# Mutating a nanobody against an HTH cro/C1-type protein

Target, an HTH cro/C1-type domain-containing protein from Erysipelotrichales (possibly one domain of it): MQLTLKAWRVNSGLTIAEVAEKLGKTERTIQNWESGTTIPDKGNLDSLAEIYKTTIDHIFLADNHALSERYDLYK

Starting nanobody, numbered sequentially along its chain: QVQLVESGGGSVQAGGSLRLSCAASGVTGEIYAMGWFRQAPGKQREFVAAIRVSDGSTYYADSVKGRFTITRDNAKNTMYLQMDSLKPEDTAVYYCNALIYVNDDEYQAYWGQGTQVTVSS

A model of the two together, with the target as the first chain:
Amino acid sequence: MQLTLKAWRVNSGLTIAEVAEKLGKTERTIQNWESGTTIPDKGNLDSLAEIYKTTIDHIFLADNHALSERYDLYK
Amino acid sequence: QVQLVESGGGSVQAGGSLRLSCAASGVTGEIYAMGWFRQAPGKQREFVAAIRVSDGSTYYADSVKGRFTITRDNAKNTMYLQMDSLKPEDTAVYYCNALIYVNDDEYQAYWGQGTQVTVSS
């Protein structure tokens, strides 16, 4: 079952500030990823999956029909 | 501001060919990947083909493999889709999509407005 980045963060019991600190990013960056304003690259998406104890294929990014959902482009 | 403009759509008989173009303008970051999606009436938008800019790797939906070829002119930020052996089921609006870096570690997605391809039996 896929969840959004925000849903995974909330289910993990983490605040935006905590995720930002773990990744060395700003809170604004995390907010932008959760809203779909920008899309994390593969390295950051891998790190988020690790923090949320899930895998990239269980994370729904904002547009299911965009290149961002083509995981074969990442490797 | 980034704009993607598709061209080259039109009507053709089954077995014919068309070549689509997607020109990117206003690009200030590096393009990570470009690709084509299509949407037929009443259906969800589906992936057709993509090219990763860094190494030129190409990817195709099973339904178009061997018939469609994606290429890119790096100097012009223009992507092409050569469509051969066209079938009526290829009839759709074709959309260009690009992932463009906004900084070192994130992208923004951009879409064109679409170009119609109609294949008559």

All structures and binding effects here are computed, not measured.

## 1. Q108->L

Should the nanobody's CDR3 mutation Q108->L be considered a gain-of-binding variant?

Yes, it is predicted to gain binding and becomes the working design. Glutamine only grazes target T37, whereas leucine rests against T38, whose methyl group may suit a nonpolar partner. Nanobody Y101 also settles against target D41.

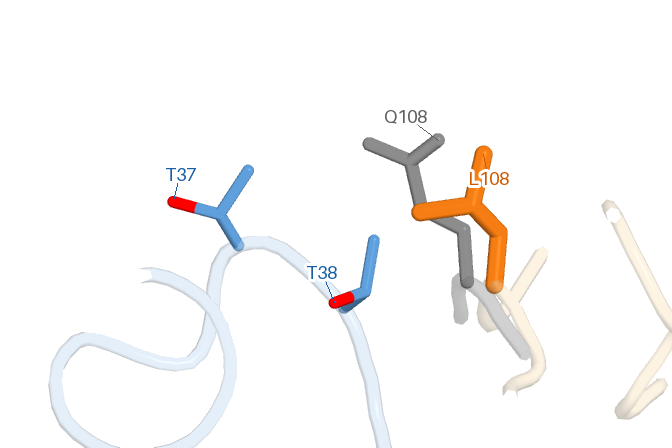
Q108->L beside target T37 and T38, with the old side chain gray, the new one orange and target residues blue. Here and below, any dashes link polar atoms that lie close in one sampled model; a bond that most other predictions lack is treated as absent in the text.

## 2. L99->F + Y107->L

Is predicted binding lower or higher after L99->F + Y107->L in CDR3?

Far lower, with no reliable pose. In the working design, L99 touches target L67 and S68, while Y107 lies along target I39, P40, D41 and Y74 and hydrogen-bonds to the I39 and K42 backbones. Enlarging one side chain and shrinking the other may spoil this fit.

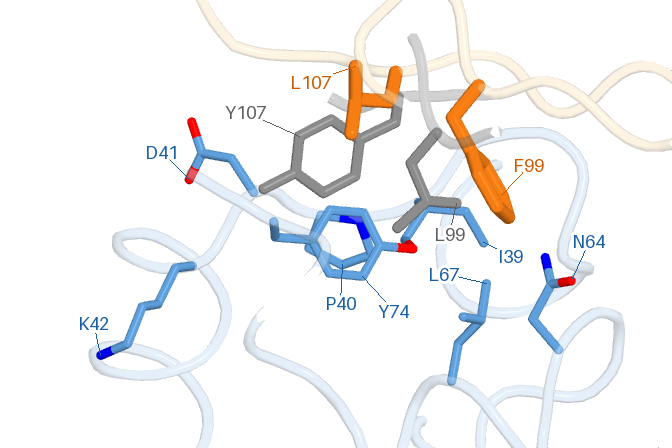
L99->F + Y107->L near target I39, D41, L67 and Y74.

## 3. L99->V + L108->I

Suppose someone swapped L99->V + L108->I into CDR3. Would that upgrade binding?

No, it is a large predicted downgrade, without a convincing complex. Both replacements stay nonpolar but branch closer to the backbone, so they may fit poorly where the leucines meet target L67, S68 and T38.

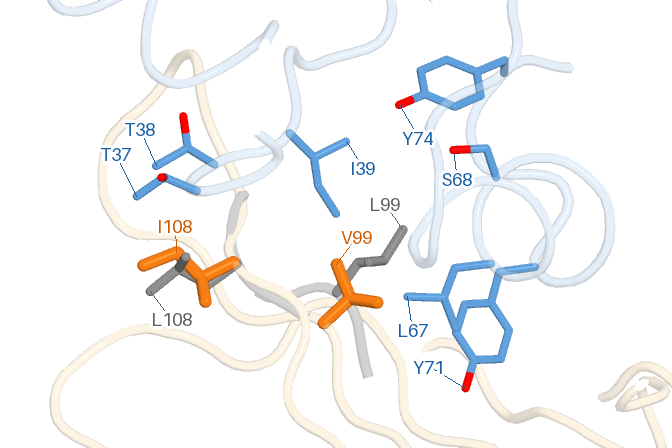
L99->V + L108->I near target T38, L67 and S68.

## 4. Y59->Q + L99->D + Y101->A

Judge the Y59->Q + L99->D + Y101->A mutant: does binding drop?

Yes, predicted binding drops steeply and the pose is uncertain. The mutant removes the CDR2 ring touching target D72 and L73 and the CDR3 ring touching D41, and puts a charge where leucine meets target L67. Any of these could be costly.

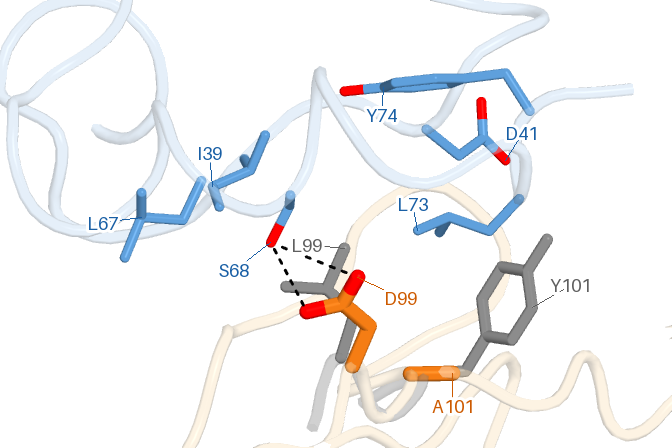
L99->D + Y101->A near target D41, L67 and S68.

## 5. Y101->K + Y107->L

Should Y101->K + Y107->L in CDR3 count as a gain-of-binding variant?

No, it loses predicted binding. Lysine could pair with target D41 but hardly reaches it. L107 keeps the backbone bond to target I39, yet gives up tyrosine's contact with Y74 and its bond to the K42 backbone.

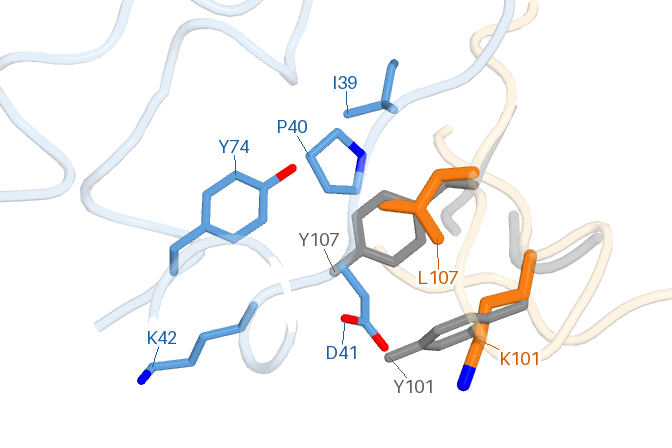
Y101->K + Y107->L beside target I39, D41, K42 and Y74.

## 6. L99->R + L108->G

Is modelled binding lower or higher after L99->R + L108->G in CDR3?

Much lower, and no dependable pose emerges. Arginine brings a long, charged side chain to nonpolar target L67, while glycine leaves no side chain to meet target T38. Their effects cannot be separated here.

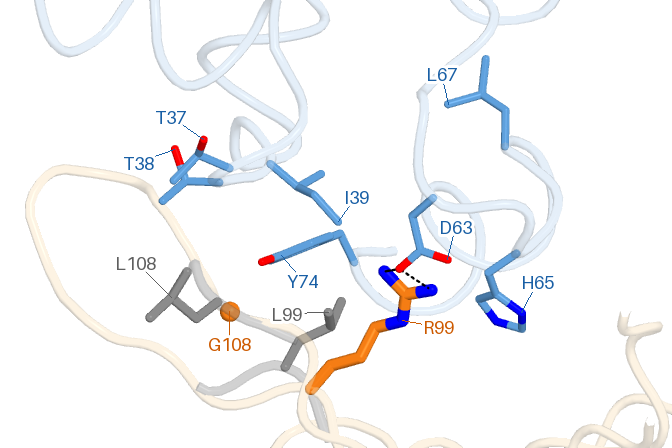
L99->R + L108->G near target T38 and L67.

## 7. Y107->L

Suppose someone swapped in Y107->L alone. Would that be an upgrade?

No, it is a large predicted downgrade, with no trustworthy pose. This arrangement seems to rely on the CDR3 tyrosine, since leucine lacks the reach and hydroxyl that engage target Y74 and K42. Why mutant 5 suffers less is unclear.

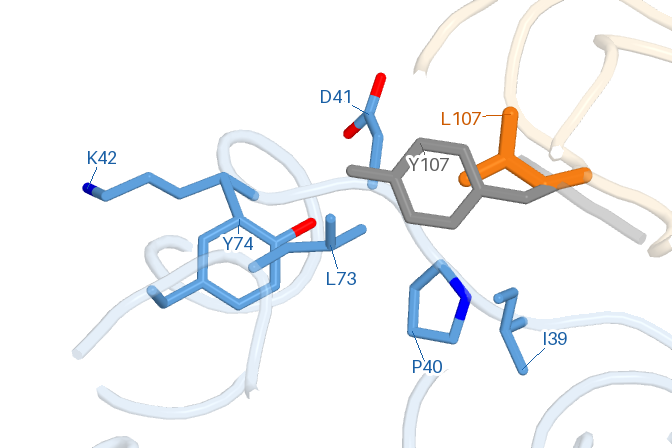
Y107->L near target I39, D41, K42 and Y74.

## 8. R52->M

Judge the CDR2 mutant R52->M: does binding drop?

Yes, it is predicted to drop sharply. Arginine hydrogen-bonds to the backbone of target L73 and K75, which methionine's side chain cannot do. The nanobody shifts, bringing M52 against target Y71, and its Y32 and Y59 lose hold of target L73.

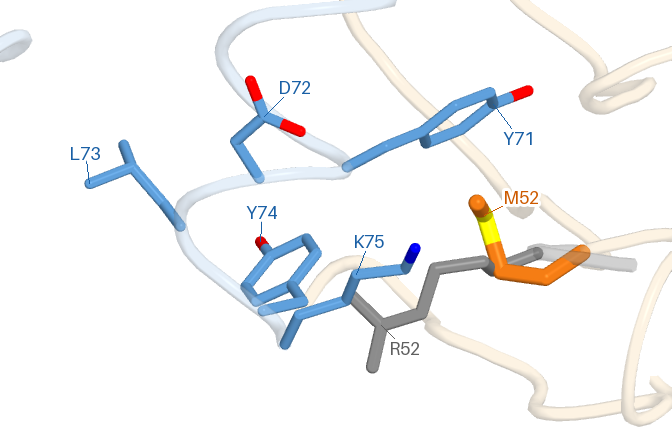
R52->M beside target Y71, L73 and K75.

## 9. A33->D + V102->I + A109->S

Should A33->D + V102->I + A109->S be considered a gain-of-binding variant?

No, it loses heavily in the prediction. Position 33 in CDR1 trades contact with target L73 for a salt bridge to R70 and a hydrogen bond to Y74. In CDR3, I102 newly reaches target T38 and S109 remains peripheral. The pose shifts, however, breaking nanobody Y32's bond to target L73.

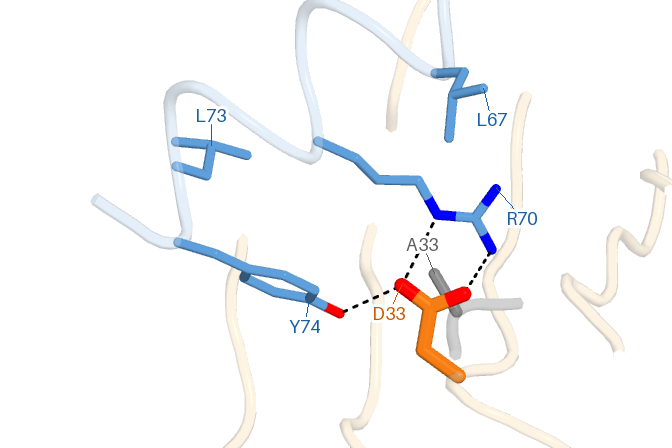
A33->D beside target R70, L73 and Y74.

## 10. A109->S

Is predicted binding lower or higher after A109->S alone in CDR3?

Lower. Alanine only skims target I39, and serine brushes I39, D63 and A66 without forming a hydrogen bond. Such faint contacts do not explain the loss.

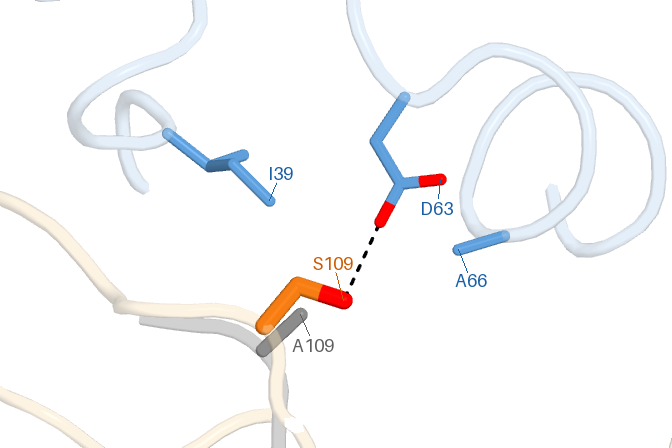
A109->S near target I39, D63 and A66.

## 11. Y32->M + M34->V

Suppose someone swapped Y32->M + M34->V into CDR1. Would that be an upgrade?

No, a large downgrade is predicted, and the placement is unreliable. Methionine cannot reproduce Y32's hydrogen bond to the target L73 backbone. M34 scarcely meets target L67, but replacing it could disturb the nanobody's own packing.

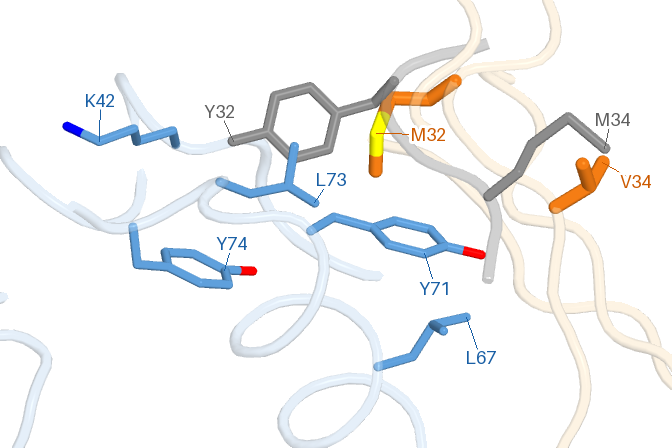
Y32->M + M34->V near target L67 and L73.

## 12. A33->D

Judge the CDR1 mutant with only A33->D: does binding drop?

Yes, computed binding drops a long way. Aspartate again pairs with target R70 and Y74, but the nanobody moves, and both its Y32 and R52 lose their bonds to target L73. Here the salt bridge apparently cannot repay those losses.

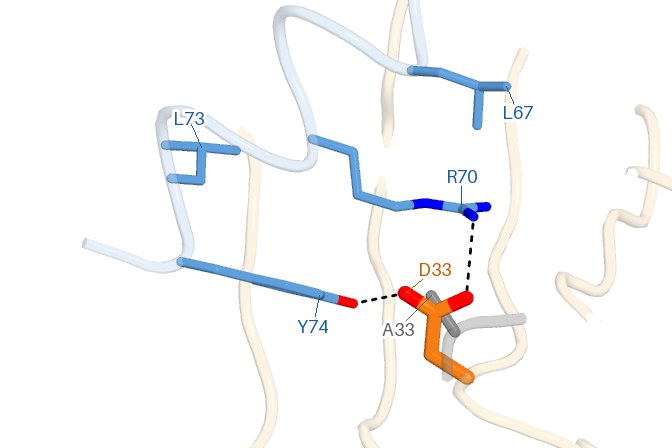
A33->D beside target R70, L73 and Y74.

## 13. Y32->G + Y59->H + Y107->S

Should Y32->G + Y59->H + Y107->S count as a gain-of-binding variant?

No, predicted binding falls greatly, leaving no credible pose. Each CDR loses a tyrosine: Y32 and Y59 at target L73, and Y107 along target I39 to K42. The smaller replacements probably cover too little of these surfaces.

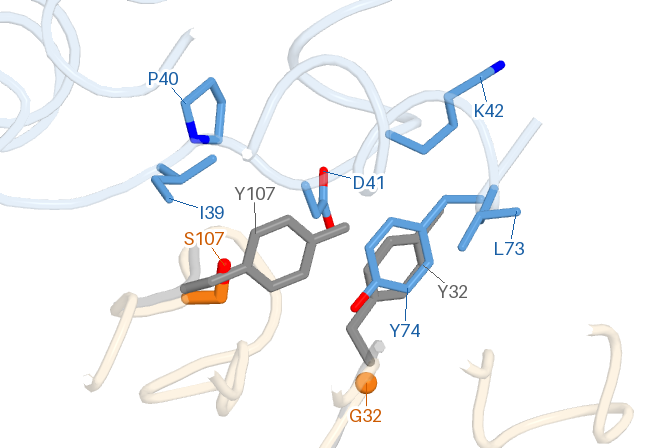
Y32->G + Y107->S near target I39, K42 and L73.

## 14. A33->D + Y107->L

Is predicted binding lower or higher after A33->D + Y107->L, in CDR1 and CDR3?

Far higher, making this the working design, although each mutation alone fares far worse. The pose shifts, with D33 forming a salt bridge to target R70 and L107 keeping the backbone bond to I39. Nanobody Y32 leaves target L73, lies against D41 and Y71, and takes over Y107's bond to the K42 backbone. The smaller leucine plausibly makes room for Y32, completing the rearrangement that D33 encourages.

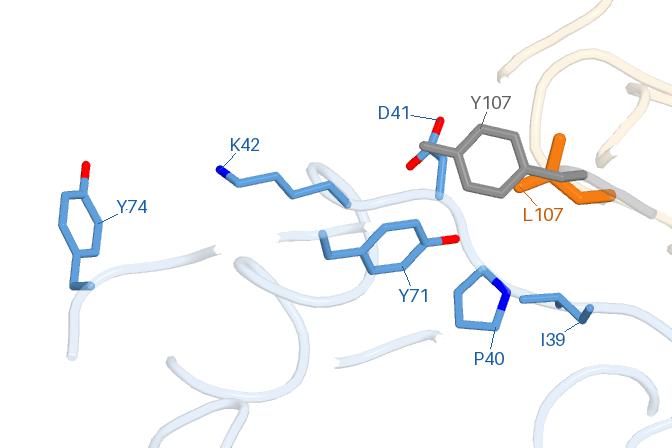
Y107->L beside target I39, D41, K42 and Y71.

## 15. Y101->N + V102->A

Suppose someone swapped Y101->N + V102->A into CDR3. Would that be an upgrade?

No, it is a predicted downgrade. Y101 now both touches and hydrogen-bonds to target D41, while V102 grazes T38. Neither shorter replacement keeps a steady contact. Nanobody D105 also ends up near target D41, where the like charges may repel.

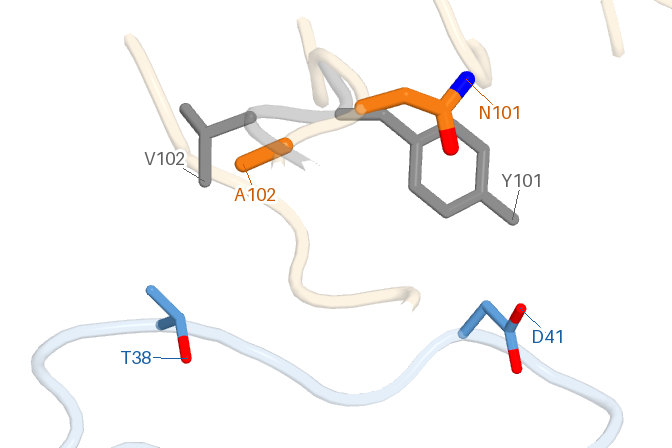
Y101->N + V102->A near target T38 and D41.

## 16. R52->M + V102->I + A109->S

Judge the R52->M + V102->I + A109->S mutant: does binding drop?

No, predicted binding climbs, and this becomes the working design. Since the pose changed, R52 in CDR2 has had no steady partner, so methionine sacrifices no bond to the target and gains contact with its Y74 ring. This may explain the contrast with mutant 8. In CDR3, I102 and S109 still only skim target T38 and I39, but no mutant isolates the source of the gain.

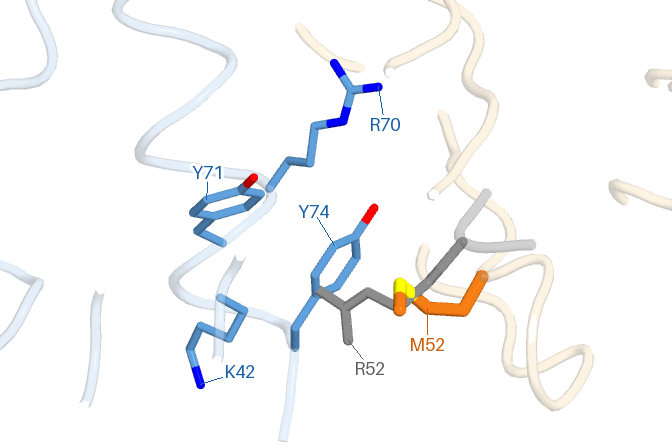
R52->M beside target R70, Y71 and Y74.

## 17. D105->F

Should D105->F in CDR3 be considered a gain-of-binding variant?

No, it loses predicted binding. Aspartate forms a salt bridge with target K25 and a hydrogen bond with N44. Phenylalanine still leans on K25 but supplies neither, suggesting that this spot prefers charge to bulk.

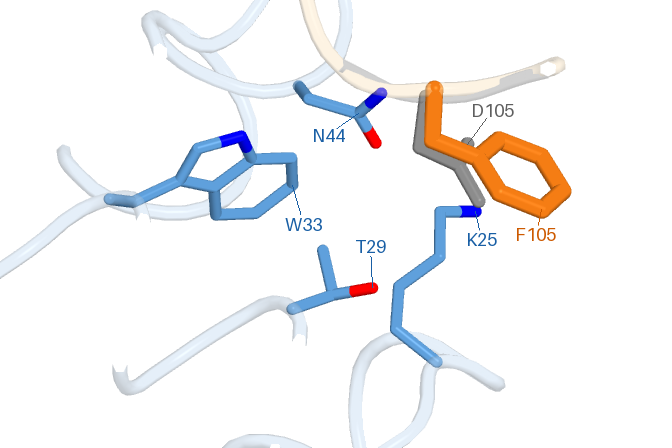
D105->F beside target K25 and N44.

## What the predictions favor

The best design is mutant 16, which carries A33->D + R52->M + V102->I + Y107->L + Q108->L + A109->S. It has a confidently modelled interface and is predicted to bind far better than the start.

Final nanobody: QVQLVESGGGSVQAGGSLRLSCAASGVTGEIYDMGWFRQAPGKQREFVAAIMVSDGSTYYADSVKGRFTITRDNAKNTMYLQMDSLKPEDTAVYYCNALIYINDDELLSYWGQGTQVTVSS

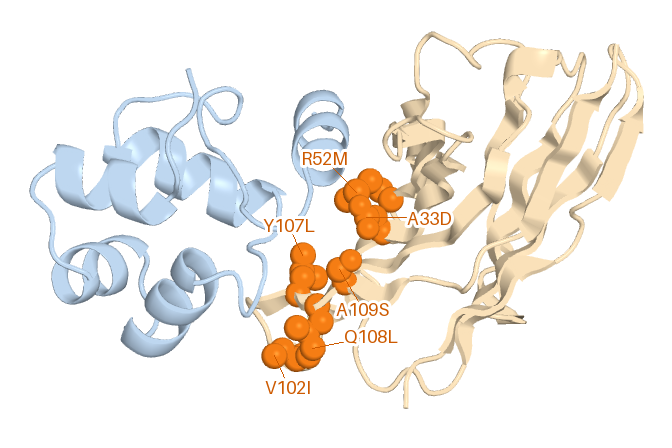
The final complex, with the target pale blue, the nanobody pale orange and side chains differing from the start as orange spheres.

Along the target's A66 to L73 helix and neighboring Y74, the predictions favor nonpolar and aromatic cover from nanobody F37, F47, A50, M52, Y59 and L99. Target R70 takes polar partners, an acid at nanobody position 33 and a hydrogen bond from N97. Every mutant replacing L99 fares far worse, though each also carries other mutations.

Around the target's T38 to K42 stretch, they favor nanobody tyrosines at 32 and 101 for hydrogen bonds to K42 and D41, and leucine at 107, whose backbone pairs with I39. Acidic nanobody D105 serves target K25 and N44, while E106 bonds to target N32 and T38.

The predictions argue against removing the acid at 105, stripping the tyrosines at 32 and 101, or introducing D33 or L107 without the other. They favor M52 only in the shifted pose, where arginine no longer holds the target's backbone.